# Nanobody mutations against an Azospirillum hemerythrin-like domain-containing protein

Target sequence: MSDLVRTLKNEHGQLKELLDRVKVLGIGSAEGQRALRGARQVFVDHLAHEDRDFYPAFLAASAGRPDAERMAMQFAAEMTAISKDILGFFDKYKDGGSGLEYARDFGRLSAALFLRWHKEESILYTRYAELAATKAA

Starting nanobody, numbered sequentially: QVQLQESGGGLVQAGGSLRLSCAASGTLSRFNLVGWYRQAPGKERELVAGITSGGISNYADSVKSRFTISRDNAKNTVYLQMNSLKPEDTAVYYCAAIDFGLSFPIYWGQGTQVTVSS

Predicted structure:
């Protein structure tokens, strides 16, 4: 497993732990609001890491393989849409929140991220590791 | 907006060489990936060589060892040196620059024809 893929998987785990902490704390407290803002920053840094390092490396490694190129472009476009919704959640609740609307929004955000990270780890990162192994040979 | 201008295409005998150039109106080094695509008649456009902003180069298996991508930052230009050309390399070659990010647009040149006769 490449160091890049290992690092990105670790970032998913870190974000999952941060979201679990926000869930436990709620965002009615100052501590919970700080946790939410921290989770937002780690999410933004993770996206930048993917855009700067992962997607360019994947696309270059897909030379001569249009199906792999289409996969990378599709995953990147889908992540752009998901990220807009996630950042919208962080912005909506940056100063706190509670009640059914917040609980429902937080549940939708968590489900979307966990499903996306599962797709990335099972499909996208696996394909990258195969391409990178071929490139190194 | 960036504009890309290819040059260096033409007709060449099998076994010959060509050097394609792609000059950019903007700073190429800011793009996460710059590369060369080709499209042969009846086939989809495919990336044949790419170079990342970190300087890593990759090639399609069909051109590996025969083609070399390089970048000249002083001239804001990317090159494709094509050696040992085969009739199968006949295609329109396109320069592309990709900026991964919120919208990650692909900027394309107009293309240059490479024809390899047997």
């Amino acid at each position: 497993m490449s160091d890049l893929v290992r690092t990105l998987k670790n970032e998913h785990g870190q974000l999952k732990e941060l979201l679990d902490r926000v869930k436990v704390l709620g965002i009615g407290s100052a501590e919970g609001q700080r946790a939410l803002r921290g989770a937002r920053q780690v999410f933004v840094d993770h996206l930048a890491h993917e855009d700067r390092d992962f997607y360019p490396a994947f696309l270059a490694a897909s030379a001569g393989r249009p199906d792999a190129e289409r996969m990378a472009m599709q995953f990147a476009a889908e992540m752009t849409a998901i990220s807009k919704d996630i950042l919208g959640f962080f912005d909506k609740y940056k100063d706190g929140g509670s009640g059914l609307e917040y609980a429902r929004d937080f549940g939708r955000l968590s489900a979307a991220l966990f499903l996306r990270w599962h797709k990335e780890e099972s499909i996208l990162y696996t394909r990258y590791a195969e391409l990178a192994a071929t490139k190194a040979a | 907006q960036v504009q890309l201008q290819e040059s260096g295409g033409g007709l060449v005998q099998a076994g010959g060489s060509l050097r394609l150039s792609c000059a950019a109106s903007g700073t190429l080094s800011r793009f996460n990936l710059v590369g060369w695509y080709r499209q042969a008649p009846g086939k989809e456009r495919e990336l044949v060589a790419g170079i990342t902003s970190g300087g890593i180069s990759n090639y399609a298996d069909s051109v590996k060892s025969r083609f070399t991508i390089s970048r000249d930052n002083a001239k804001n230009t990317v090159y494709l040196q094509m050696n040992s050309l085969k009739p199968e390399d006949t295609a329109v070659y396109y320069c592309a620059a990709i900026d991964f990010g919120l919208s990650f647009p692909i900027y394309w040149g107009q293309g240059t024809q490479v024809t390899v006769s047997s």

All structures and binding effects below were computed, not measured.

## L33N+F100Y

The L33N+F100Y mutant was judged against the starting design, and its predicted binding was far worse. Binder L33 in CDR1 had touched target L59, while F100 in CDR3 had nestled among target D51, Y55, P56, L59 and M73. The mutant could not be docked reliably. Both mutations added polarity against a largely hydrophobic patch, so either could have been responsible.

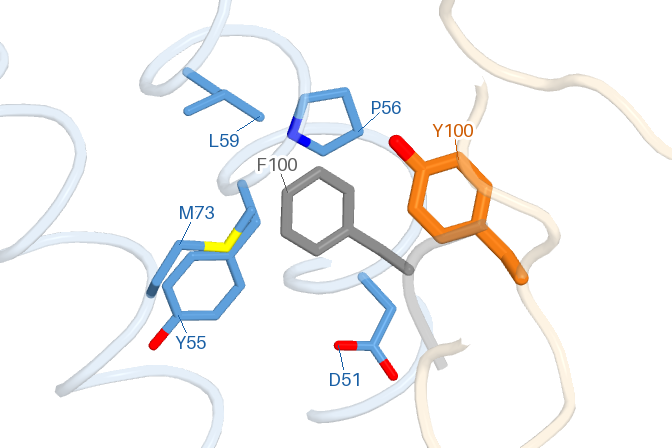
F100Y overlaid on the earlier pose near target D51, Y55, P56, L59 and M73, with the old side chain gray, the new one orange and target residues blue. Throughout, dashed lines are the polar contacts of just the one model drawn; a bond that most other predictions lack is treated as absent in the text.

## T52F+Y59I

What T52F+Y59I did to predicted binding was reduce it sharply. In CDR2, T52 had rested against target P56 and Y59 had only grazed target A63. No dependable pose emerged. A ring replacing the small threonine may have crowded the target helix, though Y59I could also have contributed.

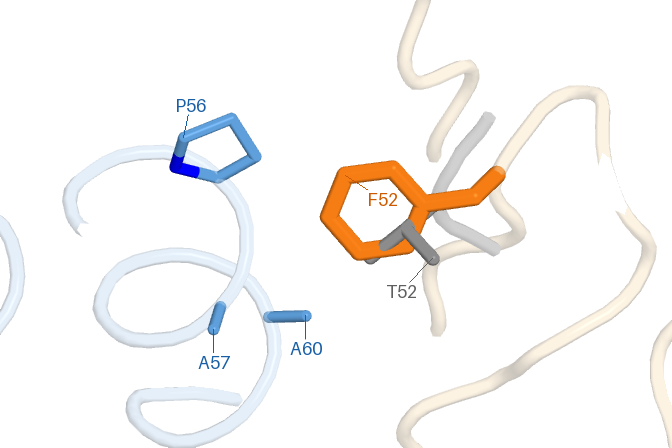
T52F overlaid on the earlier pose, with target P56, A57 and A60.

## I56E+S103T

Relative to the starting design, predicted binding improved with I56E+S103T. Neither binder position, 56 in CDR2 or 103 in CDR3, held a steady target contact before or after, and binder N58 lost touch with target A61. The contacts therefore did not explain the gain. Both mutations were carried forward in the new best design so far.

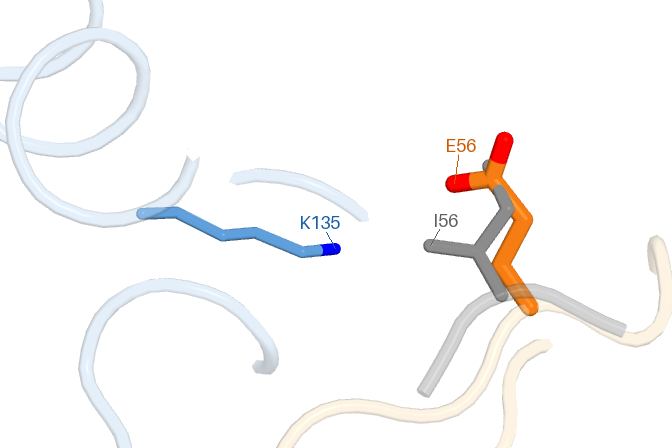
I56E, shown with target K135.

## L33I

For L33I, the computed binding call was about level with the best design so far. Isoleucine touched target L59 and A60 just as leucine had, while binder L47 replaced binder I98 as a neighbor of target L59. This spot apparently accepted either aliphatic shape. Leucine stayed.

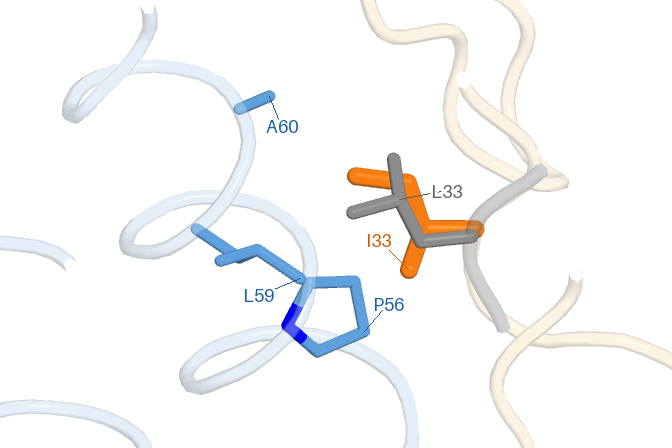
L33I beside target P56, L59 and A60.

## N58M

Binding-wise, N58M was predicted to be severely impaired. The CDR2 asparagine had lain against target A60, and with methionine the model found no convincing arrangement. Perhaps the site needed a short, polar side chain, but there were no new contacts to check that against.

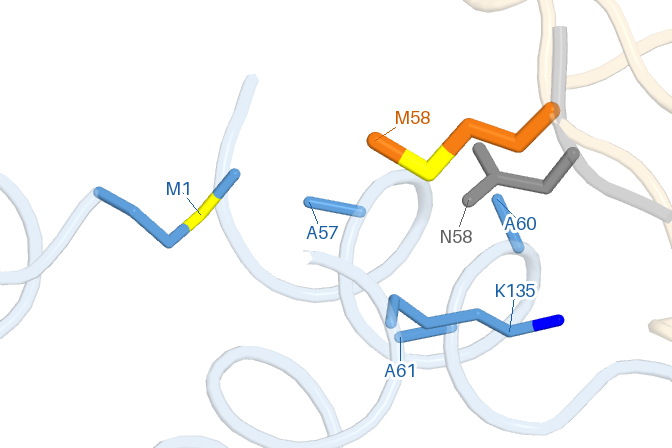
N58M with target A57, A60, A61 and K135.

## F100Y+I106L

F100Y+I106L was compared with the best design so far, and its modelled binding came out far worse. Binder F100 had contacted target D51, Y55, P56, L59 and A76, and I106 in CDR3 had met target M73. Again the placement was unreliable. The recurrence of F100Y cast suspicion on its hydroxyl, although it had not been separated from its partners.

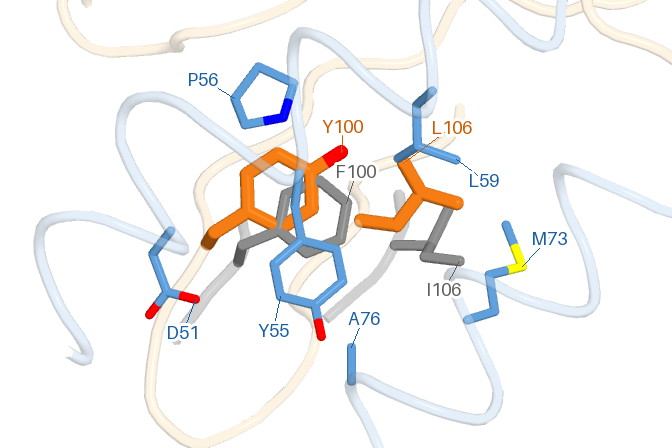
F100Y+I106L with target D51, Y55, P56, L59, M73 and A76.

## L33F+S57A

The predicted effect of L33F+S57A was to improve binding greatly. Binder F33 kept leucine's contacts with target L59 and A60 and also reached target P56. In CDR2, A57 just brushed target K135, where serine had made no steady contact. Binder N32 gained a hydrogen bond to the target D51 backbone, and binder E56 formed a salt bridge with target K135. Target L59 traded binder I98 for L47, and binder E44 left target P66.

The broader ring plausibly covered the hydrophobic patch more fully, but S57A may have shared the credit. This became the best design so far.

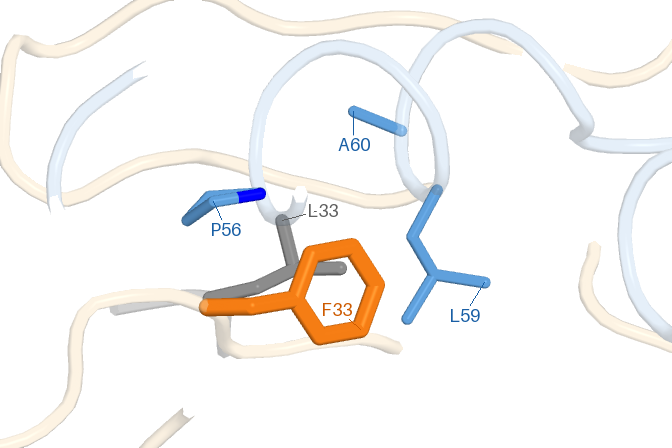
L33F against target P56, L59 and A60.

## T52F+A57D

With T52F+A57D, predicted binding deteriorated badly. Binder T52 had contacted target P56, A57 had skimmed target K135, and the mutant had no trustworthy pose. Aspartate near a lysine might look attractive, but any benefit was not enough. Crowding by F52 fitted both mutants containing it, without being proven.

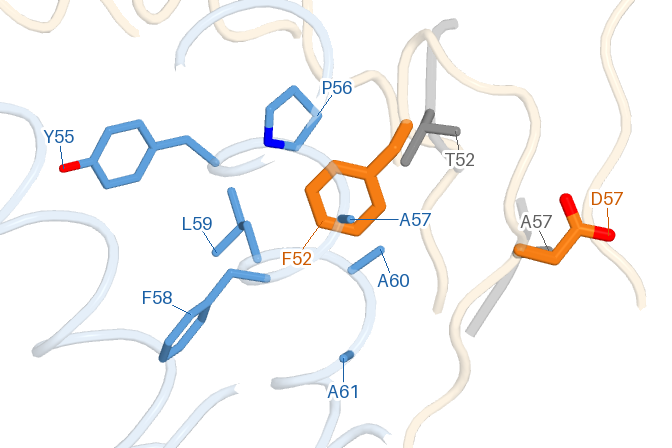
T52F+A57D overlaid on the earlier pose, along target Y55 through A61.

## E56Q+F100R

The prediction for E56Q+F100R was much weaker binding than the best design so far. Neutralizing binder E56 removed its salt bridge to target K135. R100 held none of phenylalanine's contacts, even with the acidic target D51, and the binder G101 backbone lost its hydrogen bond to target T80. A new backbone hydrogen bond from binder Y59 to target K135 did not compensate. The mostly nonpolar site probably suited arginine poorly, though the two mutations' costs could not be separated.

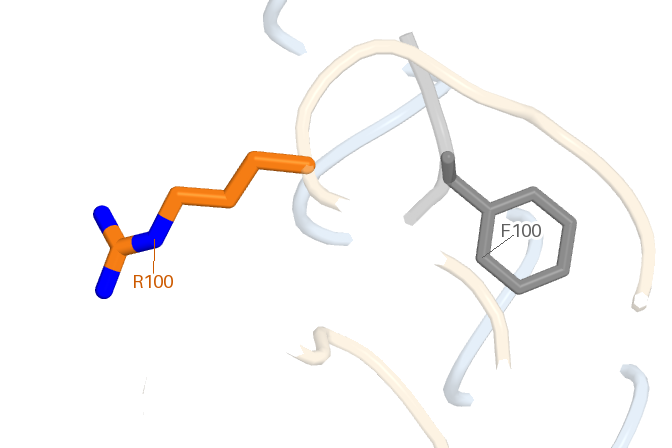
F100R, with the old binder overlaid on the new pose and no target residue near enough to draw.

## N58F

In binding terms, N58F was modelled as impaired. The ring touched target A60, A61 and K135, just as asparagine had, but the salt bridge from binder E56 to target K135 disappeared. Together with N58M, this suggested that larger hydrophobic side chains disturbed this corner of the interface.

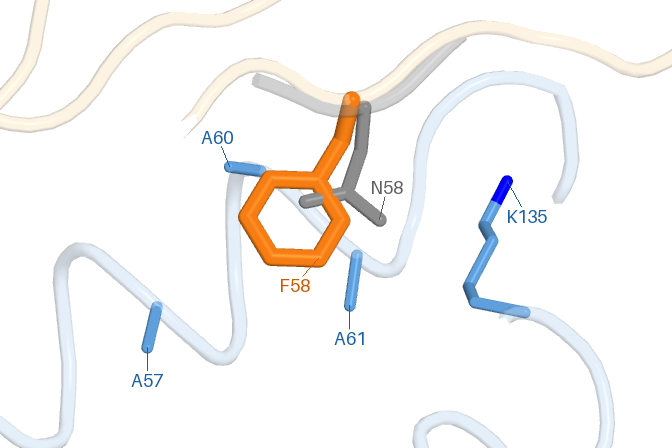
N58F beside target A57, A60, A61 and K135.

## N32D+F104V

Set against the best design so far, N32D+F104V was judged far worse in predicted binding. In CDR1, D32 still touched target P56 but lost the hydrogen bond to the target D51 backbone. Aspartate lacks asparagine's amide donor and may also have been repelled by that acidic residue. In CDR3, F104 had covered target M73, A76 and A77, whereas V104 reached only A76. Binder G101 and L102 also let go of target T80 and L87, respectively. Either mutation could have driven the drop.

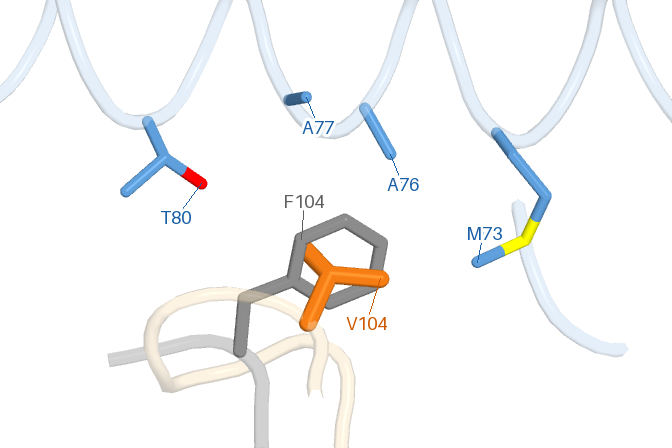
F104V with target M73, A76, A77 and T80.

## L102F+I106K

What L102F+I106K did was cut predicted binding steeply. These CDR3 residues had made hydrophobic contacts, L102 with target L87 and I106 with target M73. The resulting pose was too uncertain to interpret, leaving both extra bulk at 102 and charge at 106 as possible causes.

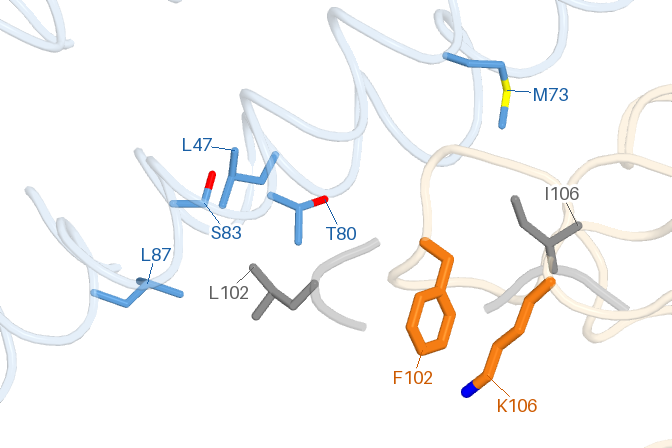
L102F+I106K overlaid on the earlier pose, with target L47, M73, T80, S83 and L87.

## F100L

Relative to the best design so far, computed binding fell heavily with F100L. Leucine retained target D51, Y55, P56 and L59 but no longer reached target M73 or A76. Neighboring binder G101 and L102 lost their holds on target T80 and L87. Hydrophobicity alone seemed insufficient: the phenyl ring apparently bridged the target's helices and steadied CDR3.

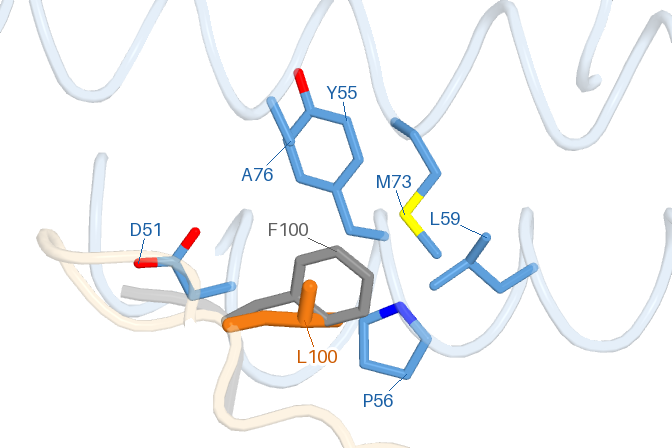
F100L among target D51, Y55, P56, L59, M73 and A76.

## I98W

For I98W, the modelled call was greatly weakened binding. This CDR3 position kept target M73 and added target L59. However, binder F100 lost target M73, binder L47 lost target L59, and the hydrogen bond from binder N32 vanished. The bulky indole probably gained its contact by displacing better-placed neighbors.

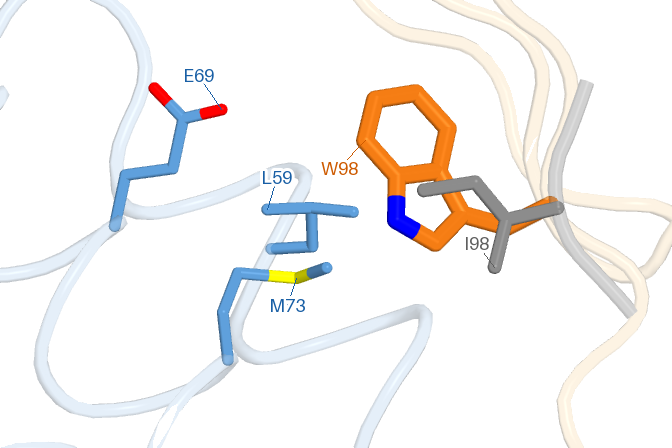
I98W near target L59, E69 and M73.

## G50H

Binding-wise, G50H was expected to be far poorer. The CDR2 glycine had sat just within reach of target A60, and the mutant yielded no credible complex. Having no side chain may have been what let the helix approach closely.

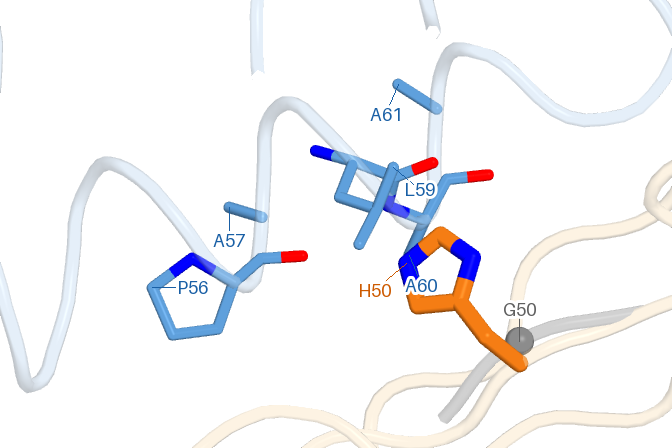
G50H overlaid on the earlier pose, with target P56, A57, L59, A60 and A61.

## F104I

F104I was weighed against the best design so far, and its predicted binding was better. Binder I104 kept target A76, gave up M73 and A77, and picked up T80. The hydrogen bond from binder G101 to target T80 was lost, as was the contact between binder I106 and target M73, so the contacts only partly explained the gain. Isoleucine may have fitted the helix surface more neatly than the ring while reaching farther than valine. It was kept in the new best design so far.

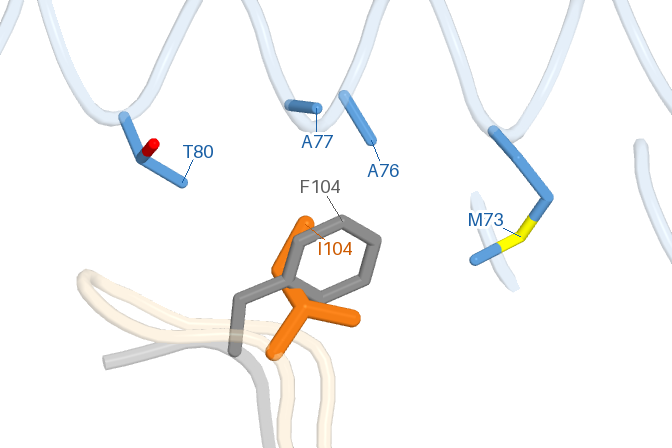
F104I against target M73, A76, A77 and T80.

## Y59D+I98F

The computed effect of Y59D+I98F was to reduce binding. Binder D59 traded tyrosine's glancing contact with target A63 for a backbone hydrogen bond to target K135, and F98 added target L59 to M73. Framework Y37 hydrogen-bonded to target E69, and framework E44 paired with target R70. Yet binder L47 lost target L59, and I104 lost target T80. As with tryptophan, a ring at 98 may have shifted the fit, although Y59D confounded that reading.

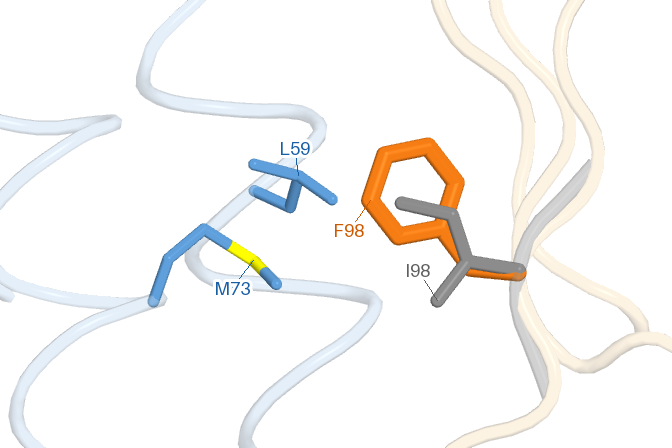
I98F beside target L59 and M73.

## F100Y

With F100Y alone, predicted binding dropped far below the best design so far. Tyrosine left the whole site occupied by phenylalanine and touched only target R52. Binder L47, I98 and L102 lost target L59, M73 and L87, respectively, despite framework Y37 and E44 engaging target E69 and R70. The site probably had neither room nor a partner for the hydroxyl, which could also account for the earlier F100Y pairs.

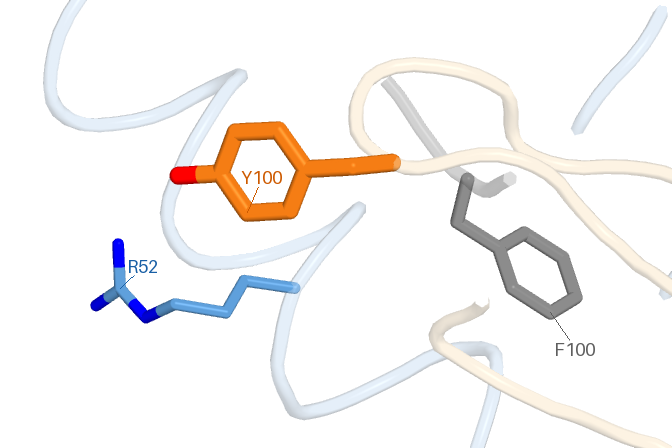
F100Y near target R52, with the old binder overlaid on the new pose.

## The final design

The best design overall carried L33F+I56E+S57A+S103T+F104I. It had a confidently modelled interface and was predicted to bind far better than the start.

Final sequence: QVQLQESGGGLVQAGGSLRLSCAASGTLSRFNFVGWYRQAPGKERELVAGITSGGEANYADSVKSRFTISRDNAKNTVYLQMNSLKPEDTAVYYCAAIDFGLTIPIYWGQGTQVTVSS

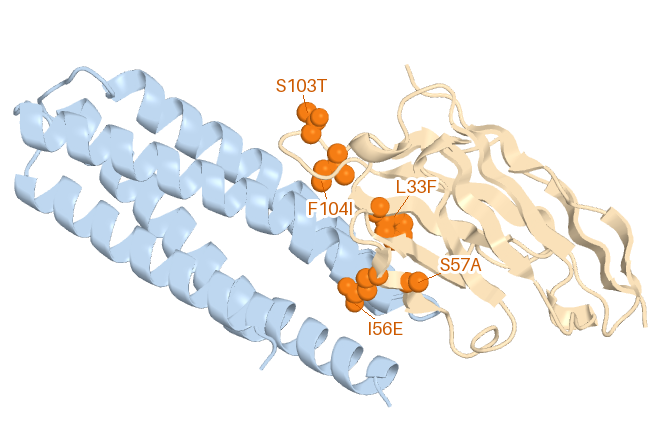
The final complex, with the target pale blue, the binder pale orange and side chains differing from the start as orange spheres.

## What this target wants

The predictions favored hydrophobic coverage of the target helices. Binder F100 was central, spanning target D51, Y55, P56, L59, M73 and A76. Beside it, F33, introduced with S57A, covered target P56, L59 and A60. Medium aliphatic side chains suited the rest of CDR3: binder I98 on target M73, L102 on target L87, and I104 on target A76 and T80.

Around that core, the models favored compact binder residues: N32 hydrogen-bonding to the target D51 backbone, G50 and T52 close to the helix, and N58 against target A60, A61 and K135. The framework also contributed, with binder L47 meeting target L59, A63 and G64, D61 forming a salt bridge with target R65, and K64 hydrogen-bonding to the target K135 backbone. Binder E56 arrived in a favorable pair, but its salt bridge was absent from the final model.

The predictions argued against replacing F100, even with tyrosine or leucine, and against adding bulk at binder positions 50, 58 and 98, and probably 52. A new contact was a poor guide when it cost the neighbors theirs.